Engineer: The target is a bacterial CPXCG motif-containing cysteine-rich protein: MMAELLPATVQCPHCWESIEVLVDPSVEEQEYVEDCQVCCQPLLFTVQLPFGSDSPQVEVRPENE

The starting antibody Fv, with its heavy (HC) and light (LC) chains each numbered sequentially, is: VH: QVQLVESGGGVVQPGRSLRLSCAASGFTFSLENMHWVRQAPGKGLEWVAVITSGRDNKYYTDSVKGRFTISRDNSKNTLYLQMNTLRAEDTAVYYCARWKYLKRYDDPEQENVWGKGTTVTVSS VL: DIQMTQSPSSLSASVGDRVTITCRASQSIRINLNWYQQKPGKAPKLLIYAADYLESGVPSRFSGSGSGTDFTLTISSLQPEDFATYYCQQFYSLPRTFGGGTKVEIK

Structure prediction before any mutation:
Amino acid sequence: MMAELLPATVQCPHCWESIEVLVDPSVEEQEYVEDCQVCCQPLLFTVQLPFGSDSPQVEVRPENE
Amino acid sequence: QVQLVESGGGVVQPGRSLRLSCAASGFTFSLENMHWVRQAPGKGLEWVAVITSGRDNKYYTDSVKGRFTISRDNSKNTLYLQMNTLRAEDTAVYYCARWKYLKRYDDPEQENVWGKGTTVTVSS
Amino acid sequence: DIQMTQSPSSLSASVGDRVTITCRASQSIRINLNWYQQKPGKAPKLLIYAADYLESGVPSRFSGSGSGTDFTLTISSLQPEDFATYYCQQFYSLPRTFGGGTKVEIK
């Protein structure tokens, strides 16, 4: 069974809608691109889950800037 | 495993309608933006439409606006394309797709997935 | 809309040759450009993400480069299984657009 993913909420810098992302807690640092769930503009996500934390730190910026 | 399977293609006369379906499995369908792409015989790829997972926003290429409607039924893990007022230039193989653009490469849920396509032929 | 101009439209090459395919965008798309491989009767397969990132499972003989408006896909040593049509695709904005394709034939 895969580890349960952690939800995190961020605000899309293109449309300002709140979107929910799922973070893999087995990976301390992640960088990936995903289109916004509302406006479909590309977003670059930077995710950090510090050791001993269950609160992921998620930054999002426009991939197309 | 992640899979997309299109159906509903066929041969129809201009001005008629068809509804395409795309059955999804192996991922959380309700969280994904879903696309339709078509390819006319012997021609290149053309993006047709997207429906977002949030708010069900719908975006279309200009040539199909007002004639095609993209929709989804999350309870059935199914994407649809309602194609009205079909024209000869709509003749194509239609693919559904889920696009992910990741810098991590070892997670199957994070890969681009395309269906096998379903063929629509519009002729008199 | 962003137009993608791909060249050449077709080429023939021998196994072992270095092959270069180019794609030009009608406006800057930064690095938001993907490369796909499509074999006859099959759906496209992603090769290169964001101009130069190799997708998982893609052989290292494939590489991408470029930014802004000019992009290149290179196959350093063509293999028999590389017979296919190659497409660039921008993901900078909607509508998403593809290049016209480059058909690679093996002599």

Analyst: All structures and binding outcomes here are computed predictions, not laboratory measurements.

Engineer: What happens with HC Gly54→Lys in CDR-H2, plus HC Asp106→Asn and Asp107→Phe in CDR-H3?

Analyst: The modelled interface improves, making this the current lead. Lys54 keeps glycine's backbone hydrogen bond with target Gln37, adds one to the Ser18 backbone, and rests against Gln37 and Val38. Neither aspartate has a stable contact, whereas Asn106 meets target Val27 and Phe107 meets Leu5 and Asp24. Shedding negative charge probably suits this acidic target, though no single change can take the credit.

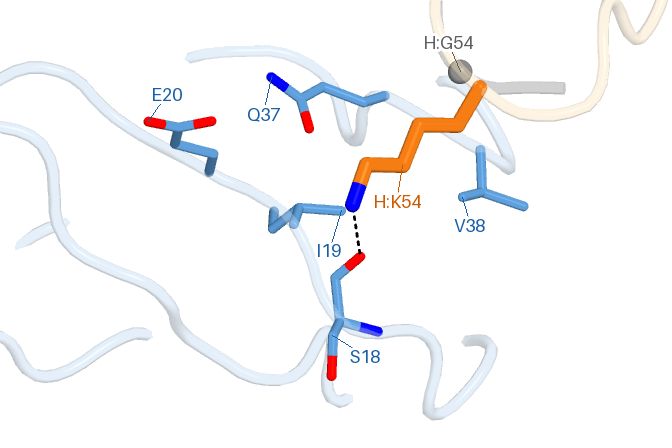
HC Gly54→Lys, with the old residue gray, the new one orange, and target Ser18, Ile19, Glu20, Gln37 and Val38 blue. In every panel, a dashed line is a polar contact in that particular model; the description keeps to bonds found in a majority of the models.

Engineer: How about HC Leu102→Pro and Pro108→Lys with LC Tyr92→Phe?

Analyst: Predicted affinity is about the same, so the current lead stays. In CDR-H3, position 102 gives up a faint contact with target Tyr32, and 108 remains unengaged. In CDR-L3, Phe92 keeps the packing and its own backbone bond to target Asn64, but loses the bond to that residue's backbone.

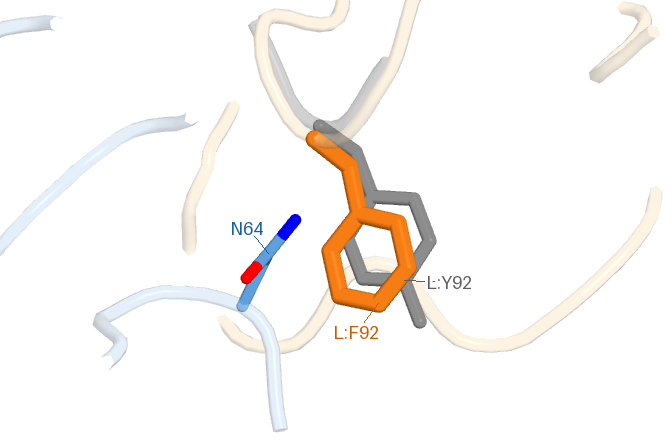
LC Tyr92→Phe beside target Asn64.

Engineer: And HC Val50→Ile and Ser53→Asn with LC Asn32→His?

Analyst: That variant is a far poorer predicted binder. In the current lead, HC Val50 lies against target Cys40, HC Ser53 pairs backbones with Gln37, and LC Asn32 grazes Glu63 and Asn64. The larger replacements may crowd the interface, but the variant cannot be placed reliably, so the cause is uncertain.

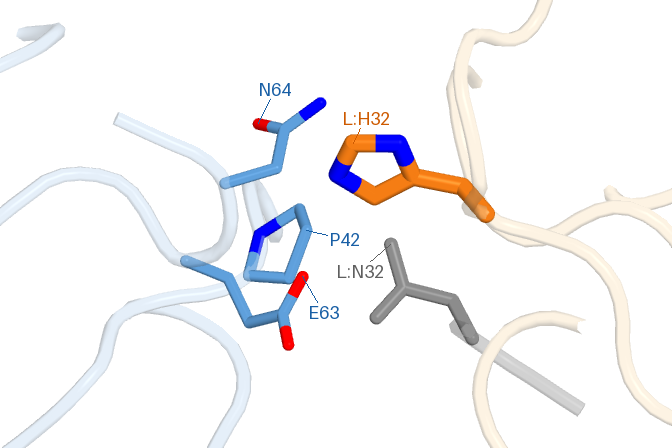
LC Asn32→His with target Pro42, Glu63 and Asn64.

Engineer: What does HC Gln110→Leu do alone?

Analyst: Predicted affinity increases, and this becomes the current lead. The CDR-H3 glutamine only skims target Leu22 and Glu34, while leucine settles against Leu5. It plausibly extends the hydrophobic patch that HC Phe107 forms there.

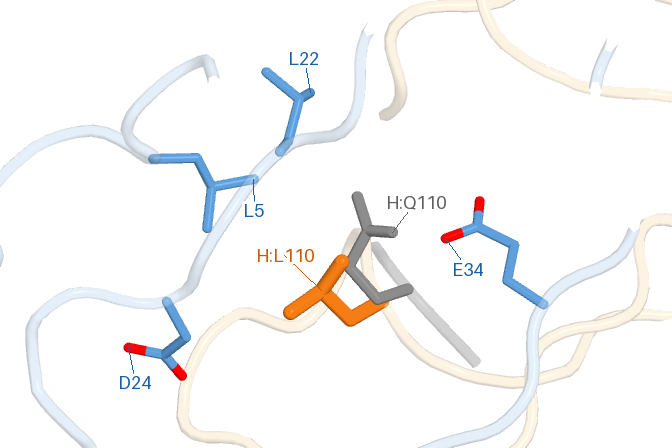
HC Gln110→Leu with target Leu5, Leu22, Asp24 and Glu34.

Engineer: What about HC Ser53→Leu and Tyr59→His, both in CDR-H2?

Analyst: The modelled interface deteriorates sharply. Beforehand, Ser53 bonds to the target's Gln37 backbone and Tyr59 brushes Val38, Cys39 and Cys40; afterwards, no dependable arrangement emerges. Both variants enlarging HC Ser53 fare badly, suggesting limited room, though neither isolates it.

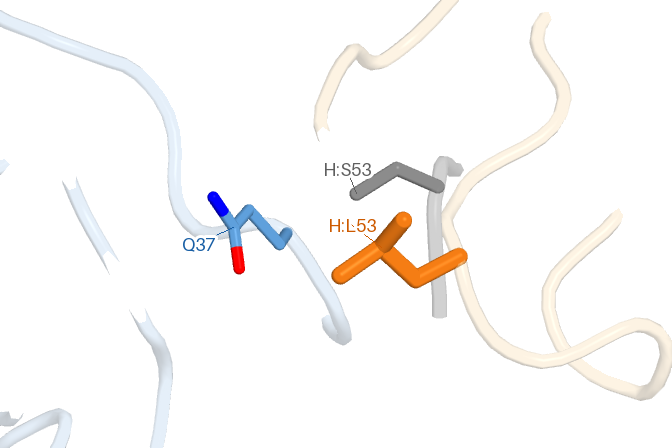
HC Ser53→Leu beside target Gln37.

Engineer: How do HC Lys54→Asp and Tyr101→Phe fare?

Analyst: They are predicted to be very damaging. Asp54 retains the contacts with target Gln37 and Val38 but loses the Ser18 bond, while Phe101 keeps the backbone pairing with target Val33. A carboxylate near target Glu20 may be unfavorable, although removing the tyrosine hydroxyl could also matter.

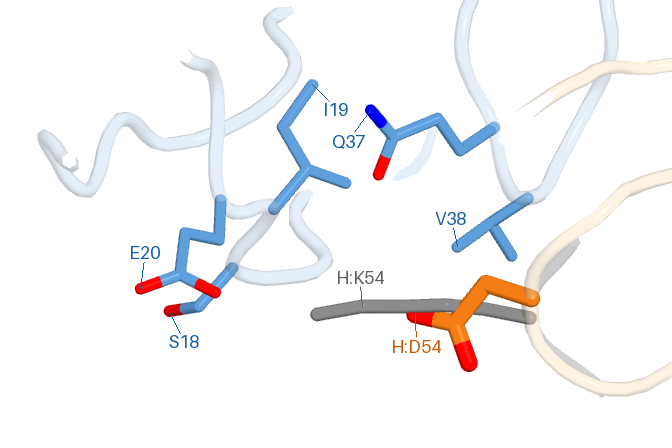
HC Lys54→Asp with target Ser18, Glu20, Gln37 and Val38.

Engineer: And HC Asn57→Ile with HC Leu110→Ile?

Analyst: This variant is inferior by the score. Position 57 trades a hydrogen bond to the target's Val38 backbone for nonpolar contact. Ile110 meets target Tyr32 instead of Leu5, and HC Asn106 loses its bonds to Asp24 and Ser26. Either the missing CDR-H2 bond or a shifted CDR-H3 could be responsible.

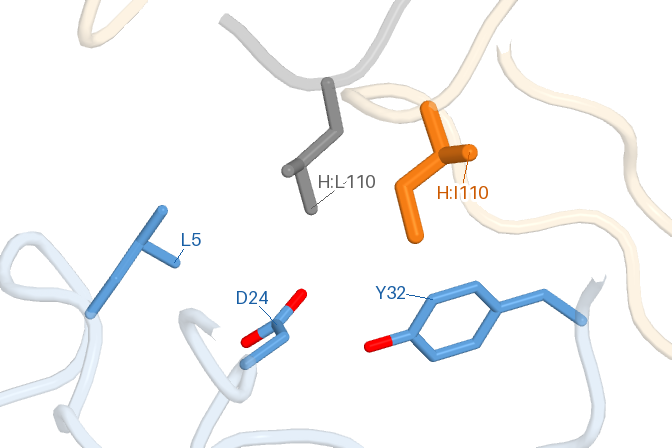
HC Leu110→Ile with target Leu5, Asp24 and Tyr32.

Engineer: What comes of HC Arg55→Ser?

Analyst: It is predicted to be tolerated, with no gain to carry forward. The salt bridge to target Glu17 and the Val38 contact disappear, along with several HC Lys54 contacts. Neighbors may compensate: HC Ser53 gains packing against target Gln37, HC Asp56 meets Val38, and HC Tyr59 bonds to the Cys39 backbone.

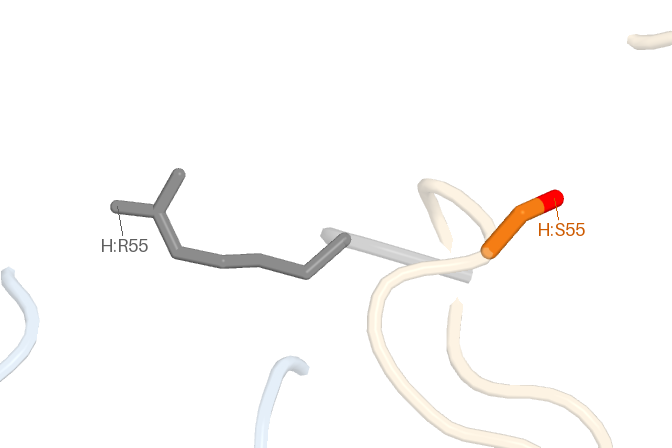
HC Arg55→Ser, with the old binder overlaid on the new pose and no target residue near enough to draw.

Engineer: And HC Tyr59→Ser?

Analyst: The score hardly moves, and the current lead stands. Tyrosine only brushes target Val38, Cys39 and Cys40, and serine makes no lasting contact. HC Val50 also leaves Cys40, yet the ring appears dispensable here.

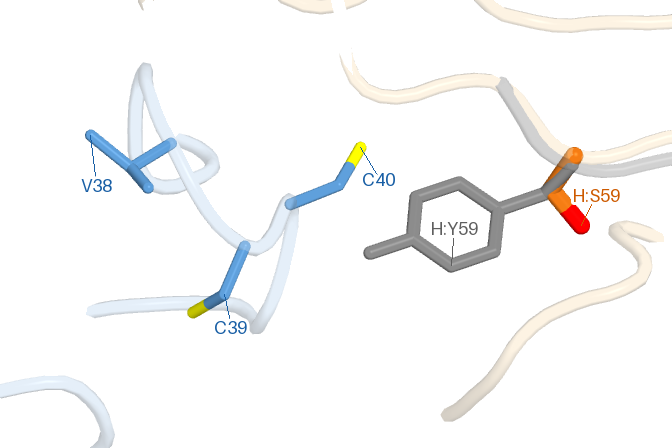
HC Tyr59→Ser with target Val38, Cys39 and Cys40.

Engineer: What about HC Thr52→Ser, Asn57→Tyr and Phe107→Asn?

Analyst: Predicted affinity decreases steeply. Phe107 covers target Met2 through Leu5, plus Asp24 and Pro25, and asparagine holds none of them. HC Asn106 and Leu110 lose contacts too. In CDR-H2, Ser52 drops target Gln37 and Tyr57 lacks the Val38 backbone bond, so both loops may contribute.

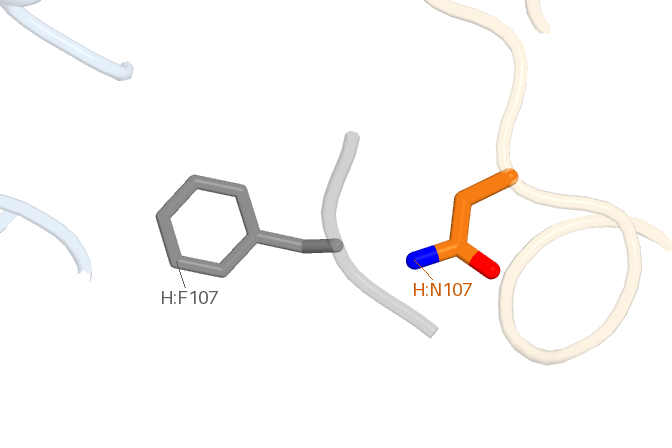
HC Phe107→Asn, with the old binder superimposed on the new pose and no target residue within drawing range.

Engineer: How does HC Phe107→Met do with LC Asn32→Asp and Tyr92→Asp?

Analyst: It is a poorer predicted binder. Flexible methionine merely grazes target Asp24, without the ring's broad coverage. LC Asp32 brings negative charge close to target Glu63, and LC Asp92 loses the hydrogen bonds to Asn64. Lost contacts and repulsion are both plausible causes.

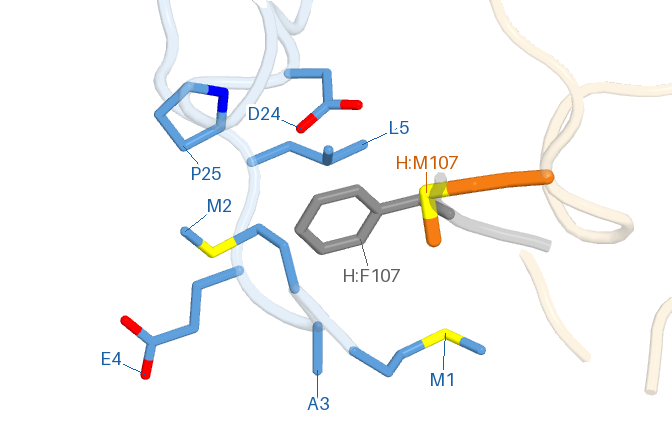
HC Phe107→Met with target Met1 through Leu5, Asp24 and Pro25.

Engineer: What if HC Asn106→Asp and Phe107→Asp restore the starting pair?

Analyst: The modelled interface deteriorates. Neither aspartate engages, so the bonds to target Asp24 and Ser26 vanish along with the ring's packing, and HC Glu109 and Leu110 leave target Leu5. This supports Asn106 and Phe107 as a pair, probably because acids suit this partly hydrophobic, partly acidic surface poorly.

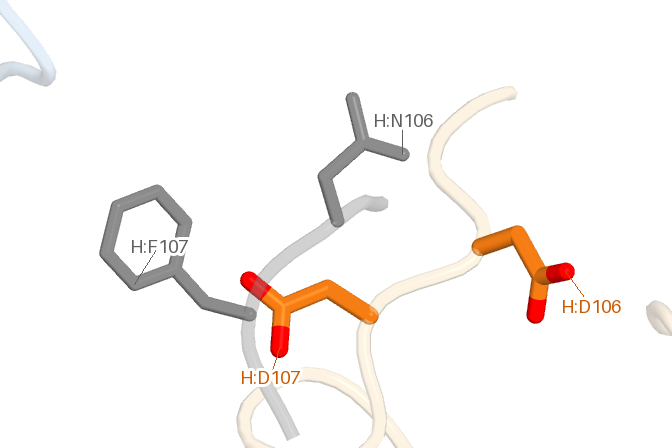
HC Asn106→Asp and Phe107→Asp, with the old binder overlaid on the new pose and no target residue close enough to show.

Engineer: And HC Thr28→Gly with LC Arg96→Lys?

Analyst: The pair is predicted to be advantageous and joins the current lead. In CDR-H1, glycine gives up a marginal contact with target Leu22. In CDR-L3, lysine keeps the salt bridge to target Asp35 but loses the Cys40 backbone bond. LC Asn32 gains a hydrogen bond to Glu63, while LC Tyr92 loses one to Asn64. These exchanges do not clearly explain the gain.

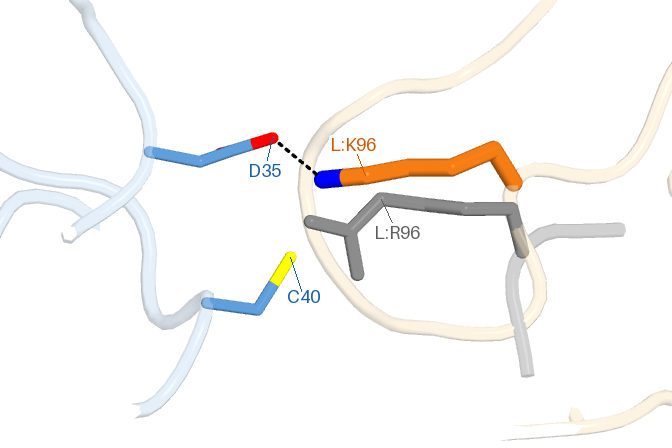
LC Arg96→Lys with target Asp35 and Cys40.

Engineer: What does HC Leu102→Ile do?

Analyst: It makes a much poorer predicted binder. Packing against target Tyr32 fades to a slight touch, and HC Arg104 loses Val27. Branching nearer the backbone may disturb the loop. Still, the proline variant is tolerated in an earlier background with little Tyr32 contact, so the need for leucine seems to depend on context.

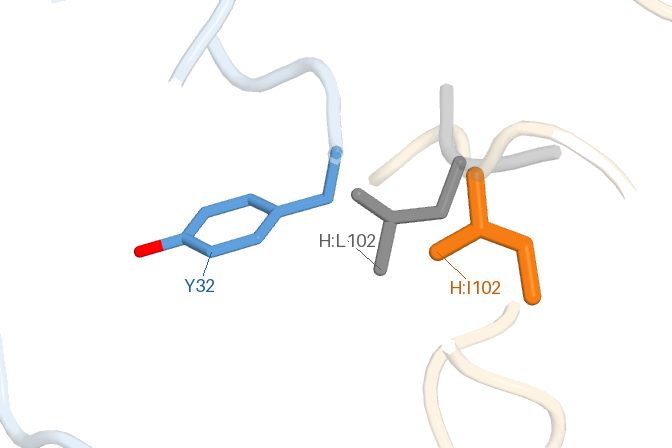
HC Leu102→Ile beside target Tyr32, with the old binder overlaid on the new pose.

Engineer: And HC Tyr105→His?

Analyst: Predicted affinity is essentially unchanged, so tyrosine stays. Either ring only skims target Asp24, suggesting that this CDR-H3 side chain contributes little.

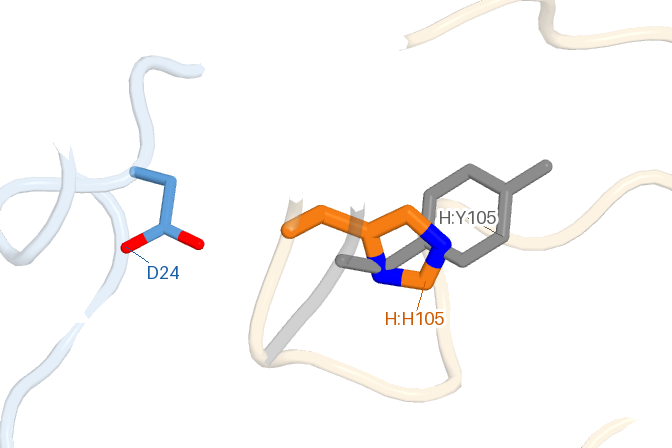
HC Tyr105→His beside target Asp24.

Engineer: How about HC Leu31→Met and Asn33→Tyr with LC Asn32→Ser?

Analyst: That variant is far inferior by the score. In the current lead, HC Leu31 contacts target Leu22 and Gln37, HC Asn33 bonds to the Cys36 backbone, and LC Asn32 bonds to Glu63. Tyrosine may be too bulky beside Cys36, but without a trustworthy placement that remains a guess.

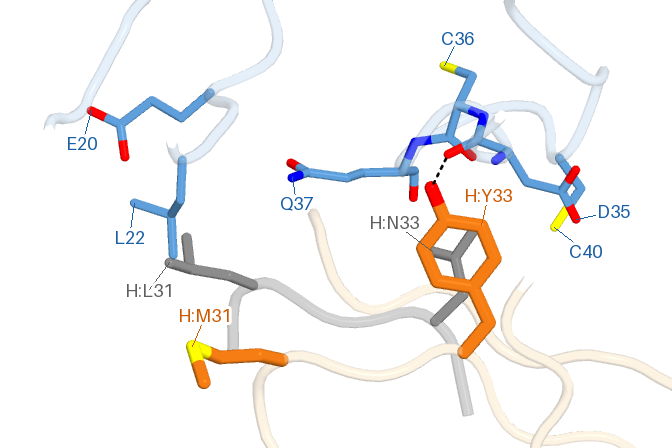
HC Leu31→Met and Asn33→Tyr with target Glu20, Leu22, Asp35, Cys36, Gln37 and Cys40.

Engineer: What happens with HC Arg55→Tyr and Tyr101→Arg plus LC Arg30→Lys?

Analyst: Predicted affinity decreases. Tyr55 replaces the salt bridge to target Glu17 with a hydrogen bond, and Lys30 preserves the bridge to target Glu63. Arg101 leaves target Val33 for Tyr32 and a salt bridge with Glu34. Meanwhile HC Leu31 and Leu102 lose their contacts, which may outweigh the new charge pair.

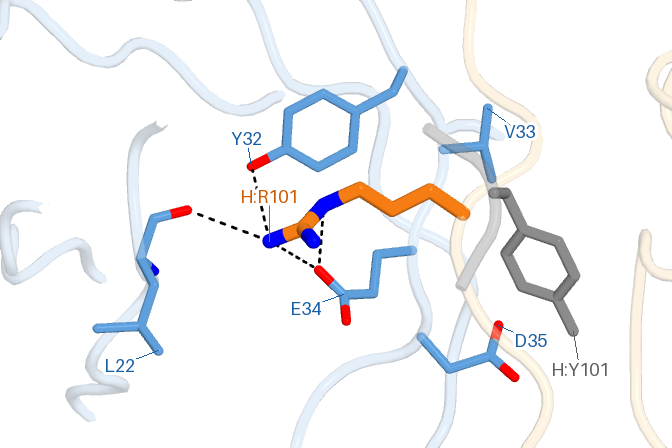
HC Tyr101→Arg with target Leu22 and Tyr32 through Asp35.

Engineer: And HC Leu110→Ile with LC Asn32→Phe?

Analyst: The modelled interface deteriorates greatly. Ile110 loses target Leu5, while Phe32 abandons target Glu63 for Val33 and Pro42. HC Leu31 and Val50 lose contacts as well. Both Ile110 variants leave Leu5, suggesting that leucine's shape matters, though each includes another change.

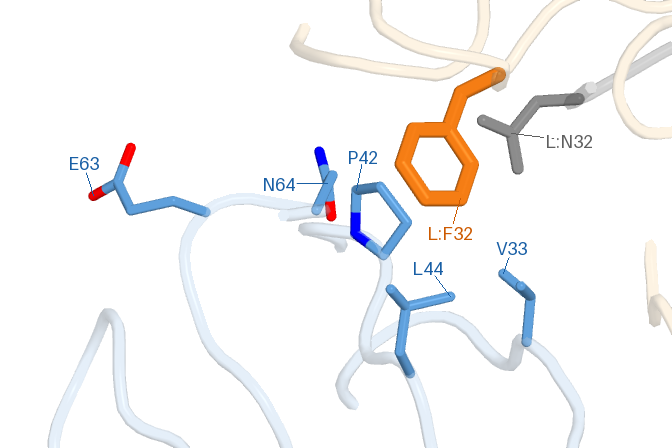
LC Asn32→Phe with target Val33, Pro42, Leu44, Glu63 and Asn64.

Engineer: Which design comes out best overall?

Analyst: The one carrying HC Thr28→Gly, Gly54→Lys, Asp106→Asn, Asp107→Phe and Gln110→Leu, with LC Arg96→Lys. It is a far better predicted binder than the start, with a moderately confident modelled interface: VH: QVQLVESGGGVVQPGRSLRLSCAASGFGFSLENMHWVRQAPGKGLEWVAVITSKRDNKYYTDSVKGRFTISRDNSKNTLYLQMNTLRAEDTAVYYCARWKYLKRYNFPELENVWGKGTTVTVSS VL: DIQMTQSPSSLSASVGDRVTITCRASQSIRINLNWYQQKPGKAPKLLIYAADYLESGVPSRFSGSGSGTDFTLTISSLQPEDFATYYCQQFYSLPKTFGGGTKVEIK

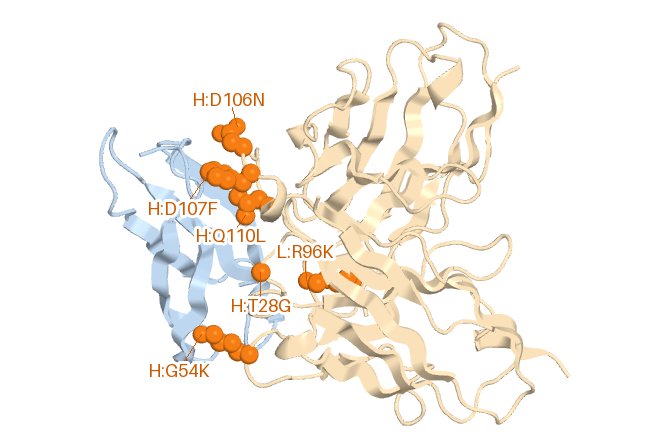
The final complex, with the target pale blue, the binder pale orange, and side chains that differ from the start as orange spheres.

Engineer: What does this target want from a binder?

Analyst: The predictions favor a CDR-H3 that covers the patch around target Leu5, with an aromatic ring at HC 107 and leucine at HC 110, while neutral HC Asn106 bonds to Asp24 and Ser26. HC Tyr101 and Leu102 supply nonpolar contact with target Val33 and Tyr32.

Along target Cys36 to Val38, they favor compact polar residues at HC 33, 52, 53 and 57, although that evidence comes from combined changes. Lysine at HC 54 reaches the target's Ser18 backbone. Basic residues at LC 96 and 30 pair with target Asp35 and Glu63, and LC Asn32 adds a neutral hydrogen bond to Glu63. HC 55, 59 and 105 each tolerate a substitution.

The predictions argue against acids at HC 54, 106 and 107 or LC 32 and 92, and tentatively against extra bulk at HC 33, HC 53 and LC 32. They also disfavor isoleucine at HC 102 and probably HC 110, where side-chain shape appears to matter as well as hydrophobicity.